The target is the MULE transposase N-terminal all-beta domain-containing protein from Noccaea caerulescens, and its sequence is: MSNNTIIHFKFQDRPYSLLFKTSTEEINMSMLEARICKKVGLDENRMKLKLYYTPLLVGNQEPWIISDDEDLSVYLNSIDNENRRCLLAWFFYSP
The binder is a nanobody, numbered sequentially along the chain, and it starts as: EVQLVESGGGVVQPGGSLRLSCVASRITYRLILMAWYRQTPGNQRDWLATINDDGSTQYADSVKGRFTVSRDNAKNTVYLQMNSLRPEDTALYYCRDDLREYWGQGTLVTVSS

Predicted structure:
């Protein structure tokens, strides 16, 4: 039984992919942030992330911020008719 | 059509300083995540610095302490202050909207005696 969610992102103009062996409903902000930090070698306990994407809407150029689990659920469920998801964008800072 | 235009490049001696500007024109959206990159011939573009709309910043180790990114949101402009320049900083410098992946045309910086 396949419950895989794949998230693609670019960071500093380089591509990355995350595989979650679970459905989109099981993925929350802390899980995503931890996996991003692990993938790129950041210490999740010392860094805070800001997450964004540009929705697949006709004429839309405005990025949307992913601030909480509800925003993340919207992002994860925003799939085009070819099952493709927008690239995730993000930035990190030391709080 | 949005357009990112870099300026301020030129020839400078080692140890010198330059300030680059990146002006976004014909913009219909808010600039959020802006970055500077550089490229030498035959190489990939290297990330240098990023600035968010709240002013928080991050730098590549190679420029940390020498370069400072800043922004003026009222003018849709991002700056790169480059100090203590070295010959290895010679490159074509690009401004980029990192969220939307729009590139500027680049401005050339040459550091030589």
């Amino acid at each position: 039984m396949s419950n895989n969610t794949i998230i693609h992102f670019k960071f500093q103009d380089r591509p990355y992919s995350l595989l979650f062996k679970t459905s989109t409903e099981e993925i929350n902000m802390s899980m995503l942030e931890a996996r991003i930090c692990k993938k790129v070698g950041l210490d999740e306990n010392r860094m805070k992330l800001k997450l964004y994407y540009t929705p697949l809407l006709v004429g839309n150029q405005e990025p949307w911020i992913i601030s909480d689990d509800e925003d993340l659920s919207v992002y994860l469920n925003s799939i085009d008719n070819e099952n493709r998801r927008c690239l995730l964008a993000w930035f990190f800072y030391s709080p | 059509e949005v357009q990112l235009v870099e300026s301020g490049g030129g020839v400078v001696q080692p140890g010198g300083s330059l300030r680059l500007s990146c002006v976004a024109s014909r913009i219909t959206y808010r600039l959020i995540l802006m970055a500077w990159y550089r490229q030498t011939p035959g190489n990939q573009r290297d990330w240098l610095a990023t600035i968010n709309d709240d002013g928080s910043t991050q730098y590549a180790d190679s420029v940390k302490g020498r370069f400072t990114v800043s922004r003026d949101n009222a003018k849709n402009t991002v700056y790169l202050q480059m100090n203590s320049l070295r010959p290895e900083d010679t490159a074509l410098y690009y401004c980029r909207d990192d969220l939307r992946e729009y590139w500027g045309q680049g401005t050339l910086v040459t550091v030589s005696s």

Where does this nanobody sit? Its three binding loops, CDR1, CDR2 and CDR3, face a patch of strands on the target: K50, Y52, I65, A89, F91, F92 and Y93. Beside them lie the loop residues Q61, E62 and P63. The patch is largely greasy and aromatic, with a positive charge at K50 and a negative one at E62. Structures and outcomes alike are computed here; nobody has measured the binding. Each candidate below is compared with the parent sequence, meaning the best design so far.

What happens with the edit L to E at position 99, in CDR3, where an oily side chain gives way to an acid?

Prediction: this candidate is expected to be a much weaker binder, so the parent sequence stays. L99 rests against the target's Y52, P63 and A89, whereas E99 has no reliably modelled position. A likely reason is that a charge is poorly suited to so greasy a surface.

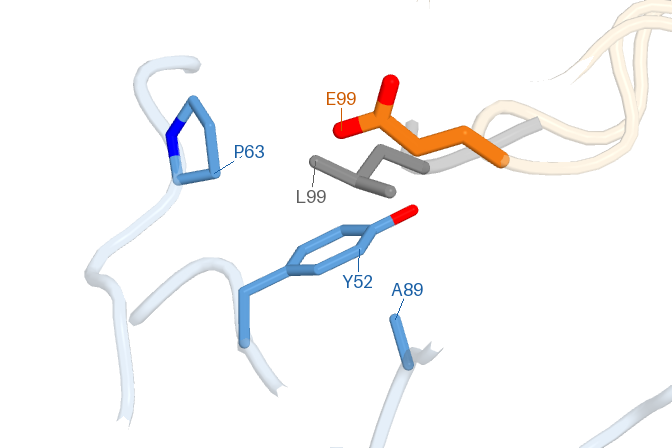
L to E at position 99, near target residues Y52, P63 and A89, with the old side chain gray, the new one orange and the target's residues blue. Only one of the repeated predictions is pictured each time, with dashes for its possible hydrogen bonds; the description keeps to bonds found in a majority of the models.

Now three edits arrive together in CDR2: N to D at position 52, S to N at position 56 and Q to N at position 58. What do they do as a set?

Prediction: the candidate is expected to be a stronger binder, and it becomes the parent sequence. N52 hydrogen-bonds to the target's Y52; D52 forms a salt bridge with K50 instead and keeps its contact with F91. N56 now lies against Y93, which S56 hardly reached. N58 stays against F91 and F92, and its side chain adds a hydrogen bond to the backbone of F92. The binder's D53 also pairs with K50, while contacts from Y37 and R96 at the edge disappear. Acids near a lysine probably help, but the three edits cannot be credited separately.

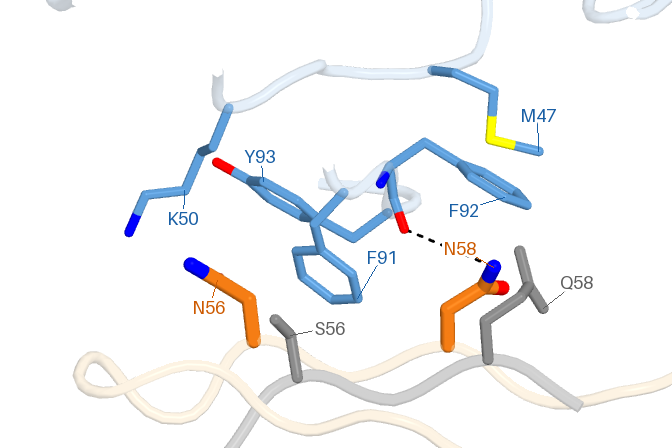
S to N at position 56 and Q to N at position 58, near target residues M47, K50, F91, F92 and Y93.

What if Y to T at position 29 in CDR1, D to Y at position 52 in CDR2 and R to H at position 96 in CDR3 are combined?

Prediction: weaker binding is expected, and the parent sequence is kept. Y52 on the binder still touches the target's F91 but gives up the salt bridge with K50, and D53 loses its own. H96 no longer holds D13, though T29 does settle against E62. Lost charge pairing may explain the drop, with no way to divide the blame among the edits.

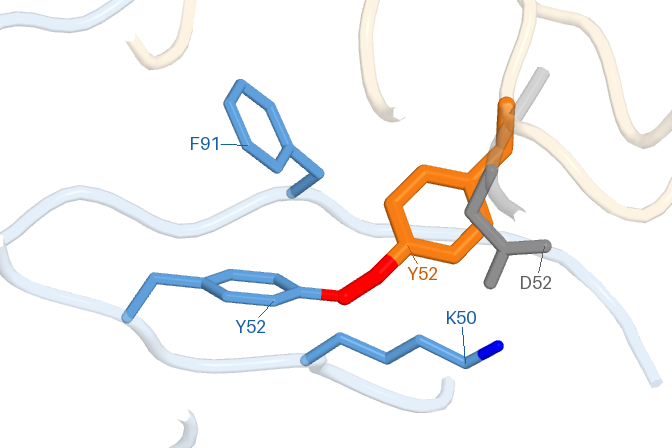
D to Y at position 52, near target residues K50, Y52 and F91.

Does one extra carbon matter? Take D to E at position 54, in CDR2.

Prediction: this candidate is expected to bind about as strongly as the parent sequence, which is therefore not replaced. D54 and E54 both form a salt bridge with the target's K50. The preserved negative charge is probably what counts here.

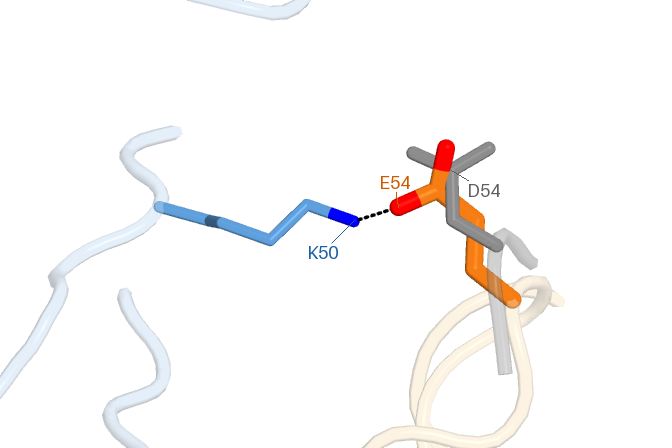
D to E at position 54, near target residue K50.

How much does the side chain at position 56 contribute? The edit N to G, also in CDR2, removes it.

Prediction: a weaker binder is expected, and the parent sequence remains. N56 lies against the target's Y93; G56 only grazes F91, and neighboring N58 loses its own contact with F91. New contacts at the edge, from Y37, R96 and E101, do not make up for this. Glycine, having no side chain, presumably leaves the aromatic surface less well covered.

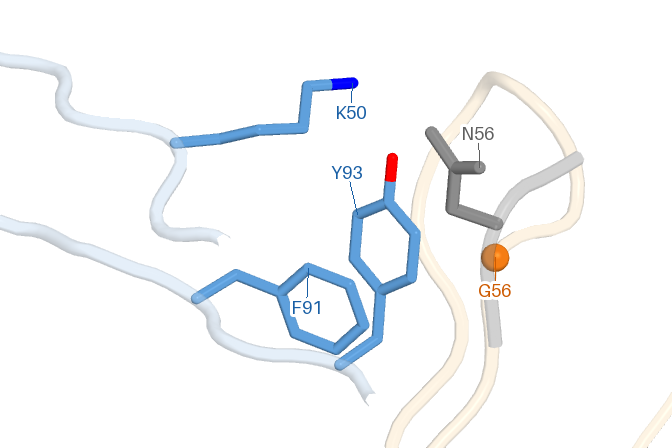
N to G at position 56, near target residues K50, F91 and Y93.

Can a polar but uncharged side chain serve at position 52? The edit is D to Q.

Prediction: the candidate is expected to be a much weaker binder, and the parent sequence holds. D52 pairs with the target's K50 and touches F91, while Q52 cannot be placed with confidence. Glutamine has no charge to offer the lysine, which is a plausible part of the reason.

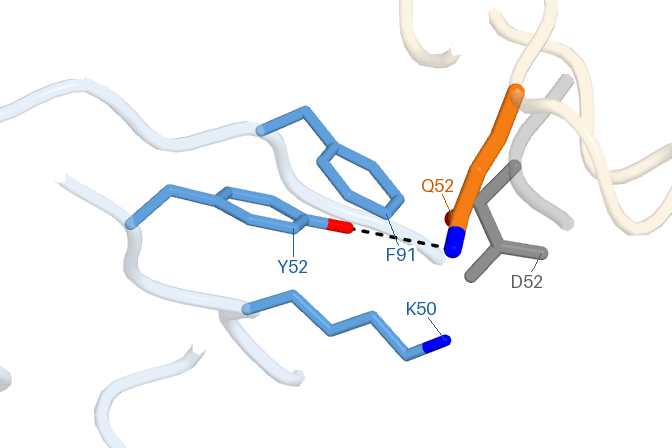
D to Q at position 52, near target residues K50, Y52 and F91.

And if the same position turns oily, with D to L at position 52?

Prediction: it is expected to be a weaker binder, so this edit is not carried forward. L52 does lie against both K50 and F91 of the target, but the salt bridge with K50 is gone, and so is the one from D53. N58 also loses F91, while N56 gains it. Greasy contact apparently does not replace the missing charge.

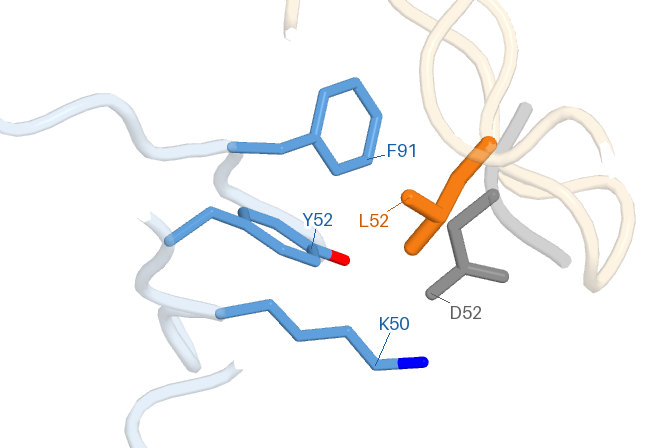
D to L at position 52, near target residues K50, Y52 and F91.

The target offers aromatic rings around position 58. Does an aromatic partner suit them, through the edit N to Y?

Prediction: a much weaker binder is expected, and the parent sequence is unchanged. N58 touches F91 and F92 of the target and hydrogen-bonds to the backbone of F92. Y58 has no trustworthy modelled placement. Its much larger side chain may simply not fit.

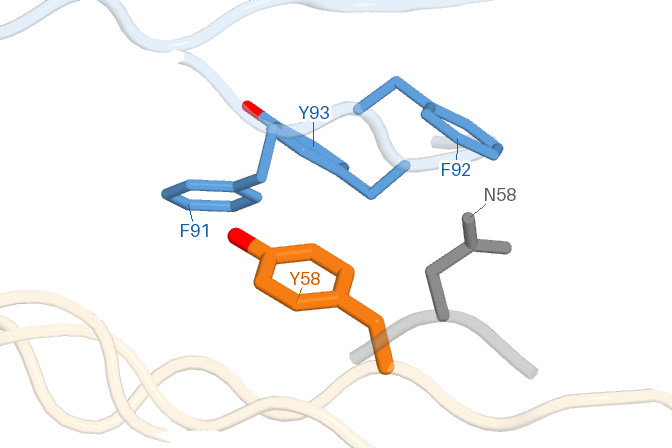
N to Y at position 58, near target residues F91, F92 and Y93.

What if position 52 keeps its charge but grows longer, with D to E?

Prediction: the candidate is expected to be a much weaker binder, leaving the parent sequence in place. D52 reaches the target's K50 and F91 together, yet E52 is not confidently positioned. Charge alone seems insufficient at this position; the shorter acid probably fits better, in contrast to position 54, where either length serves.

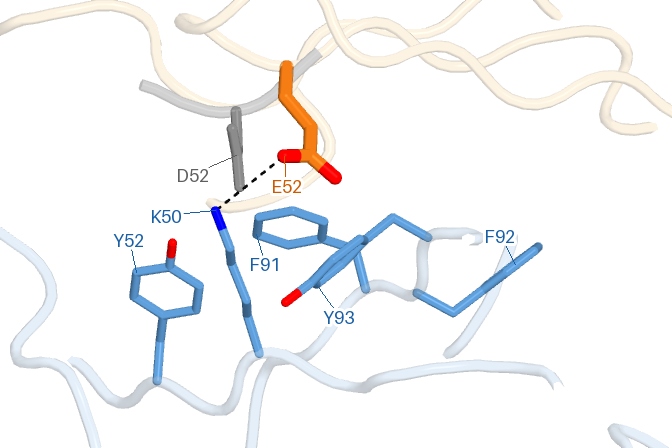
D to E at position 52, near target residues K50, Y52, F91, F92 and Y93.

Would one more acid near K50 help? Consider N to D at position 56.

Prediction: this is expected to be a weaker binder, and N56 stays. D56 does pair with the target's K50 and touches F91 and Y93. However, D53 gives up its salt bridge with K50, and R100 in CDR3 loses both its salt bridge with E62 and its contact with Q61. The added acid appears to replace existing charge pairing more than extend it.

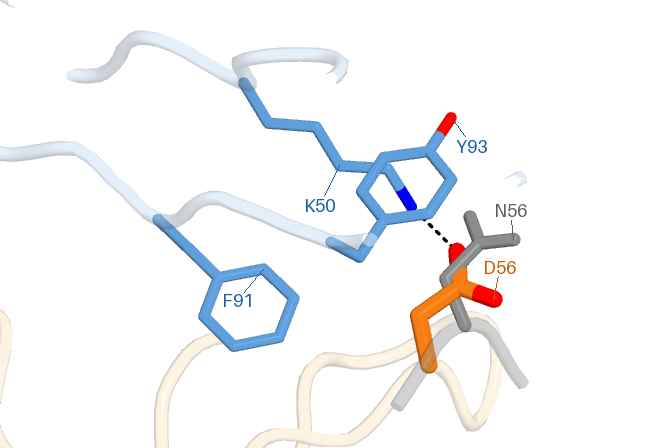
N to D at position 56, near target residues K50, F91 and Y93.

How particular is position 99 about the shape of an oily side chain? The edit is L to I.

Prediction: the candidate is expected to be roughly as strong a binder, so the parent sequence is retained. Both L99 and I99 sit against the target's Y52 and P63. The two side chains are equally oily and of similar size, which fits the small difference.

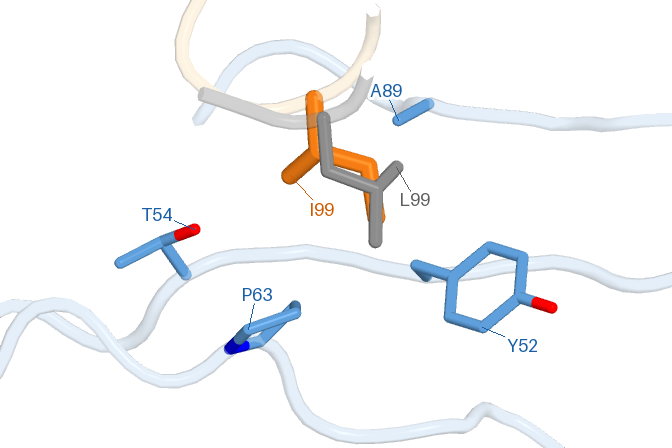
L to I at position 99, near target residues Y52, T54, P63 and A89.

Position 33, in CDR1, also carries a leucine. What does an aromatic ring do there, with L to F?

Prediction: a much weaker binder is expected, and L33 remains. L33 lies against Y52 and F91 of the target, but F33 has no dependable position in the model. The bulkier ring is probably too large for the space.

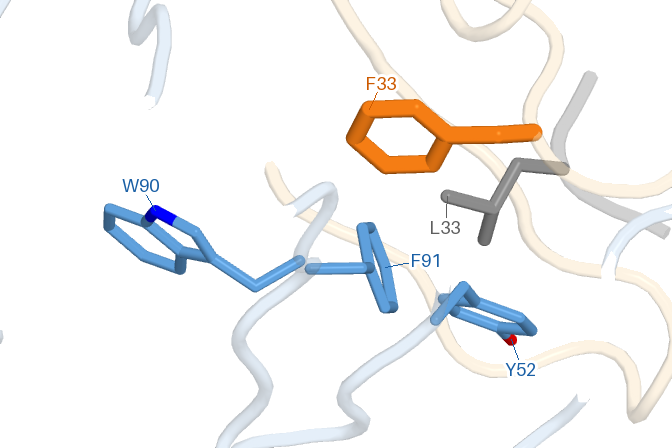
L to F at position 33, near target residues Y52, W90 and F91.

What about a residue with no steady contact with the target at all? The edit is T to V at position 28, in CDR1.

Prediction: the candidate is expected to be a stronger binder, and V28 enters the parent sequence. V28 itself only brushes the target's E62. Y29 now settles against E62 and D52 adds contact with K50, but R100 loses its hold on Q61 and E101 its salt bridge with K10. These mixed changes do not really explain the gain.

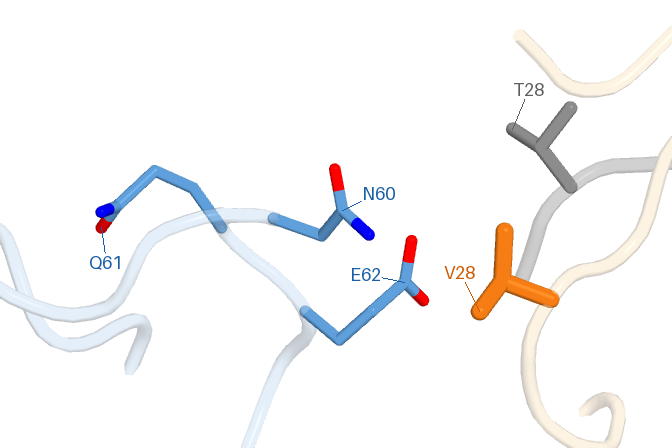
T to V at position 28, near target residues N60, Q61 and E62.

With V28 in place, does L to I at position 99 fare as it did before?

Prediction: this time it is expected to be a weaker binder, and L99 is kept. I99 touches the target's Y52 and P63 as L99 does, and A89 as well. R100 regains a hydrogen bond to the backbone of Q61, and E101 its salt bridge with K10. The contacts would not suggest a loss, so the reason stays open.

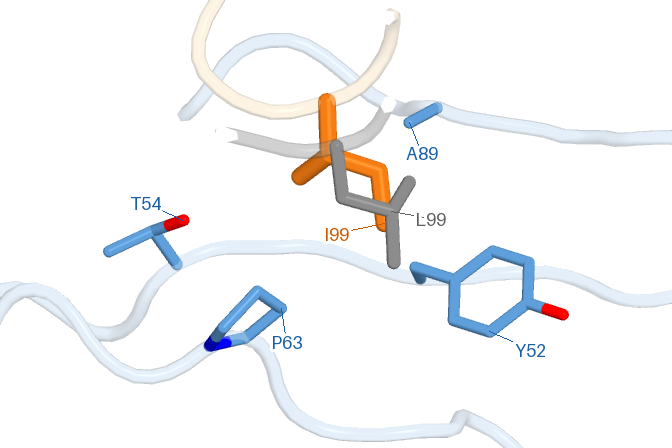
L to I at position 99 in the V28 background, near target residues Y52, T54, P63 and A89.

What comes of three edits at once: L to I at position 33, L to I at position 99 and R to Y at position 100?

Prediction: the combination is expected to be a much weaker binder, and the parent sequence stands. None of the three new side chains has a confident placement. Y100 cannot supply the charge with which R100 pairs with the target's E62, a possible contributor, but the edits are not separated.

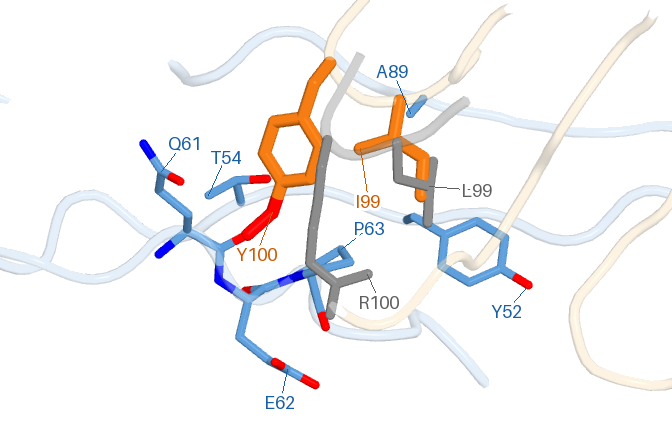
L to I at position 99 and R to Y at position 100, near target residues Y52, T54, Q61, E62, P63 and A89.

Can moving a branch in an oily side chain matter? Try I to L at position 32, in CDR1.

Prediction: the candidate is expected to be a stronger binder, and L32 joins the parent sequence. I32 touches the target's Y52 and I65; L32 touches both and P63 too. D53 gains a hydrogen bond to Y52, and N56 one to Y93. Leucine's different shape probably covers this greasy patch more fully.

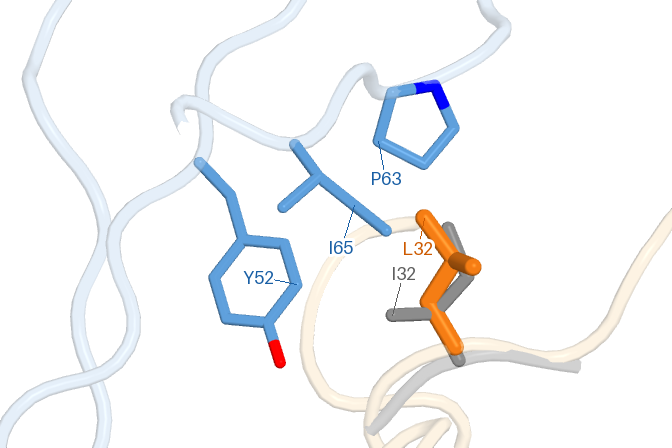
I to L at position 32, near target residues Y52, P63 and I65.

How much of the leucine at position 33 is needed? The edit L to A trims it.

Prediction: a much weaker binder is expected, and L33 stays. A33 still touches the target's F91, as do D98 and L99 now, but D52 and N58 lose their contact with it. The smaller side chain likely fills the space less well.

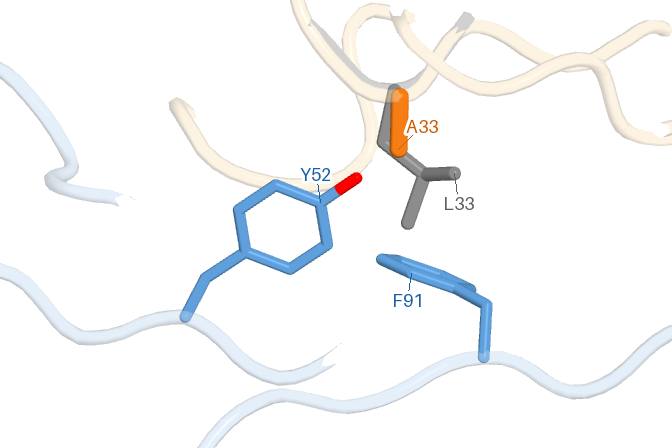
L to A at position 33, near target residues Y52 and F91.

The best design overall is therefore the parent sequence carrying V28, L32, D52, N56 and N58, expected to be a much stronger binder than the starting nanobody: EVQLVESGGGVVQPGGSLRLSCVASRIVYRLLLMAWYRQTPGNQRDWLATIDDDGNTNYADSVKGRFTVSRDNAKNTVYLQMNSLRPEDTALYYCRDDLREYWGQGTLVTVSS

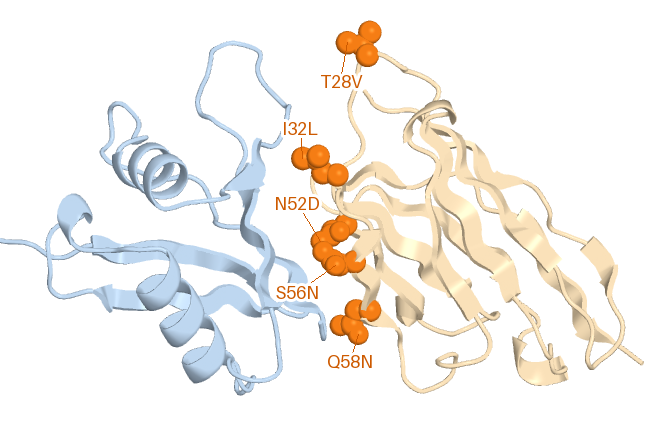
The whole complex, with the target pale blue, the binder pale orange and the side chains that differ from the start shown as orange spheres.

What does this target want from a binder? Around the target's K50, the predictions favor acids, with D52, D53 and D54 all pairing with it. Position 52 is strict: glutamate, glutamine and leucine each do worse than aspartate, and so does tyrosine in a combination. Position 54 accepts either acid. Against the aromatic strand of F91, F92 and Y93, they favor asparagine at 56 over glycine or aspartate, and asparagine at 58 over tyrosine; the original step to N56 and N58 came as part of a set, so their separate shares are unknown.

Over Y52, P63 and I65, oily side chains suit best: leucine at 32 over isoleucine, and leucine at 99, where isoleucine is level at one point and weaker at another, and an acid is much worse. Position 33 wants leucine, neither larger phenylalanine nor smaller alanine. R100 matches the charge of E62, though its replacement was tried only alongside other edits. Valine at 28 is favored for reasons the contacts leave unclear. What to avoid, on these predictions, is a charge on the greasy patch, bulk at 33 or 58, and any change at 52 that loses the short acid.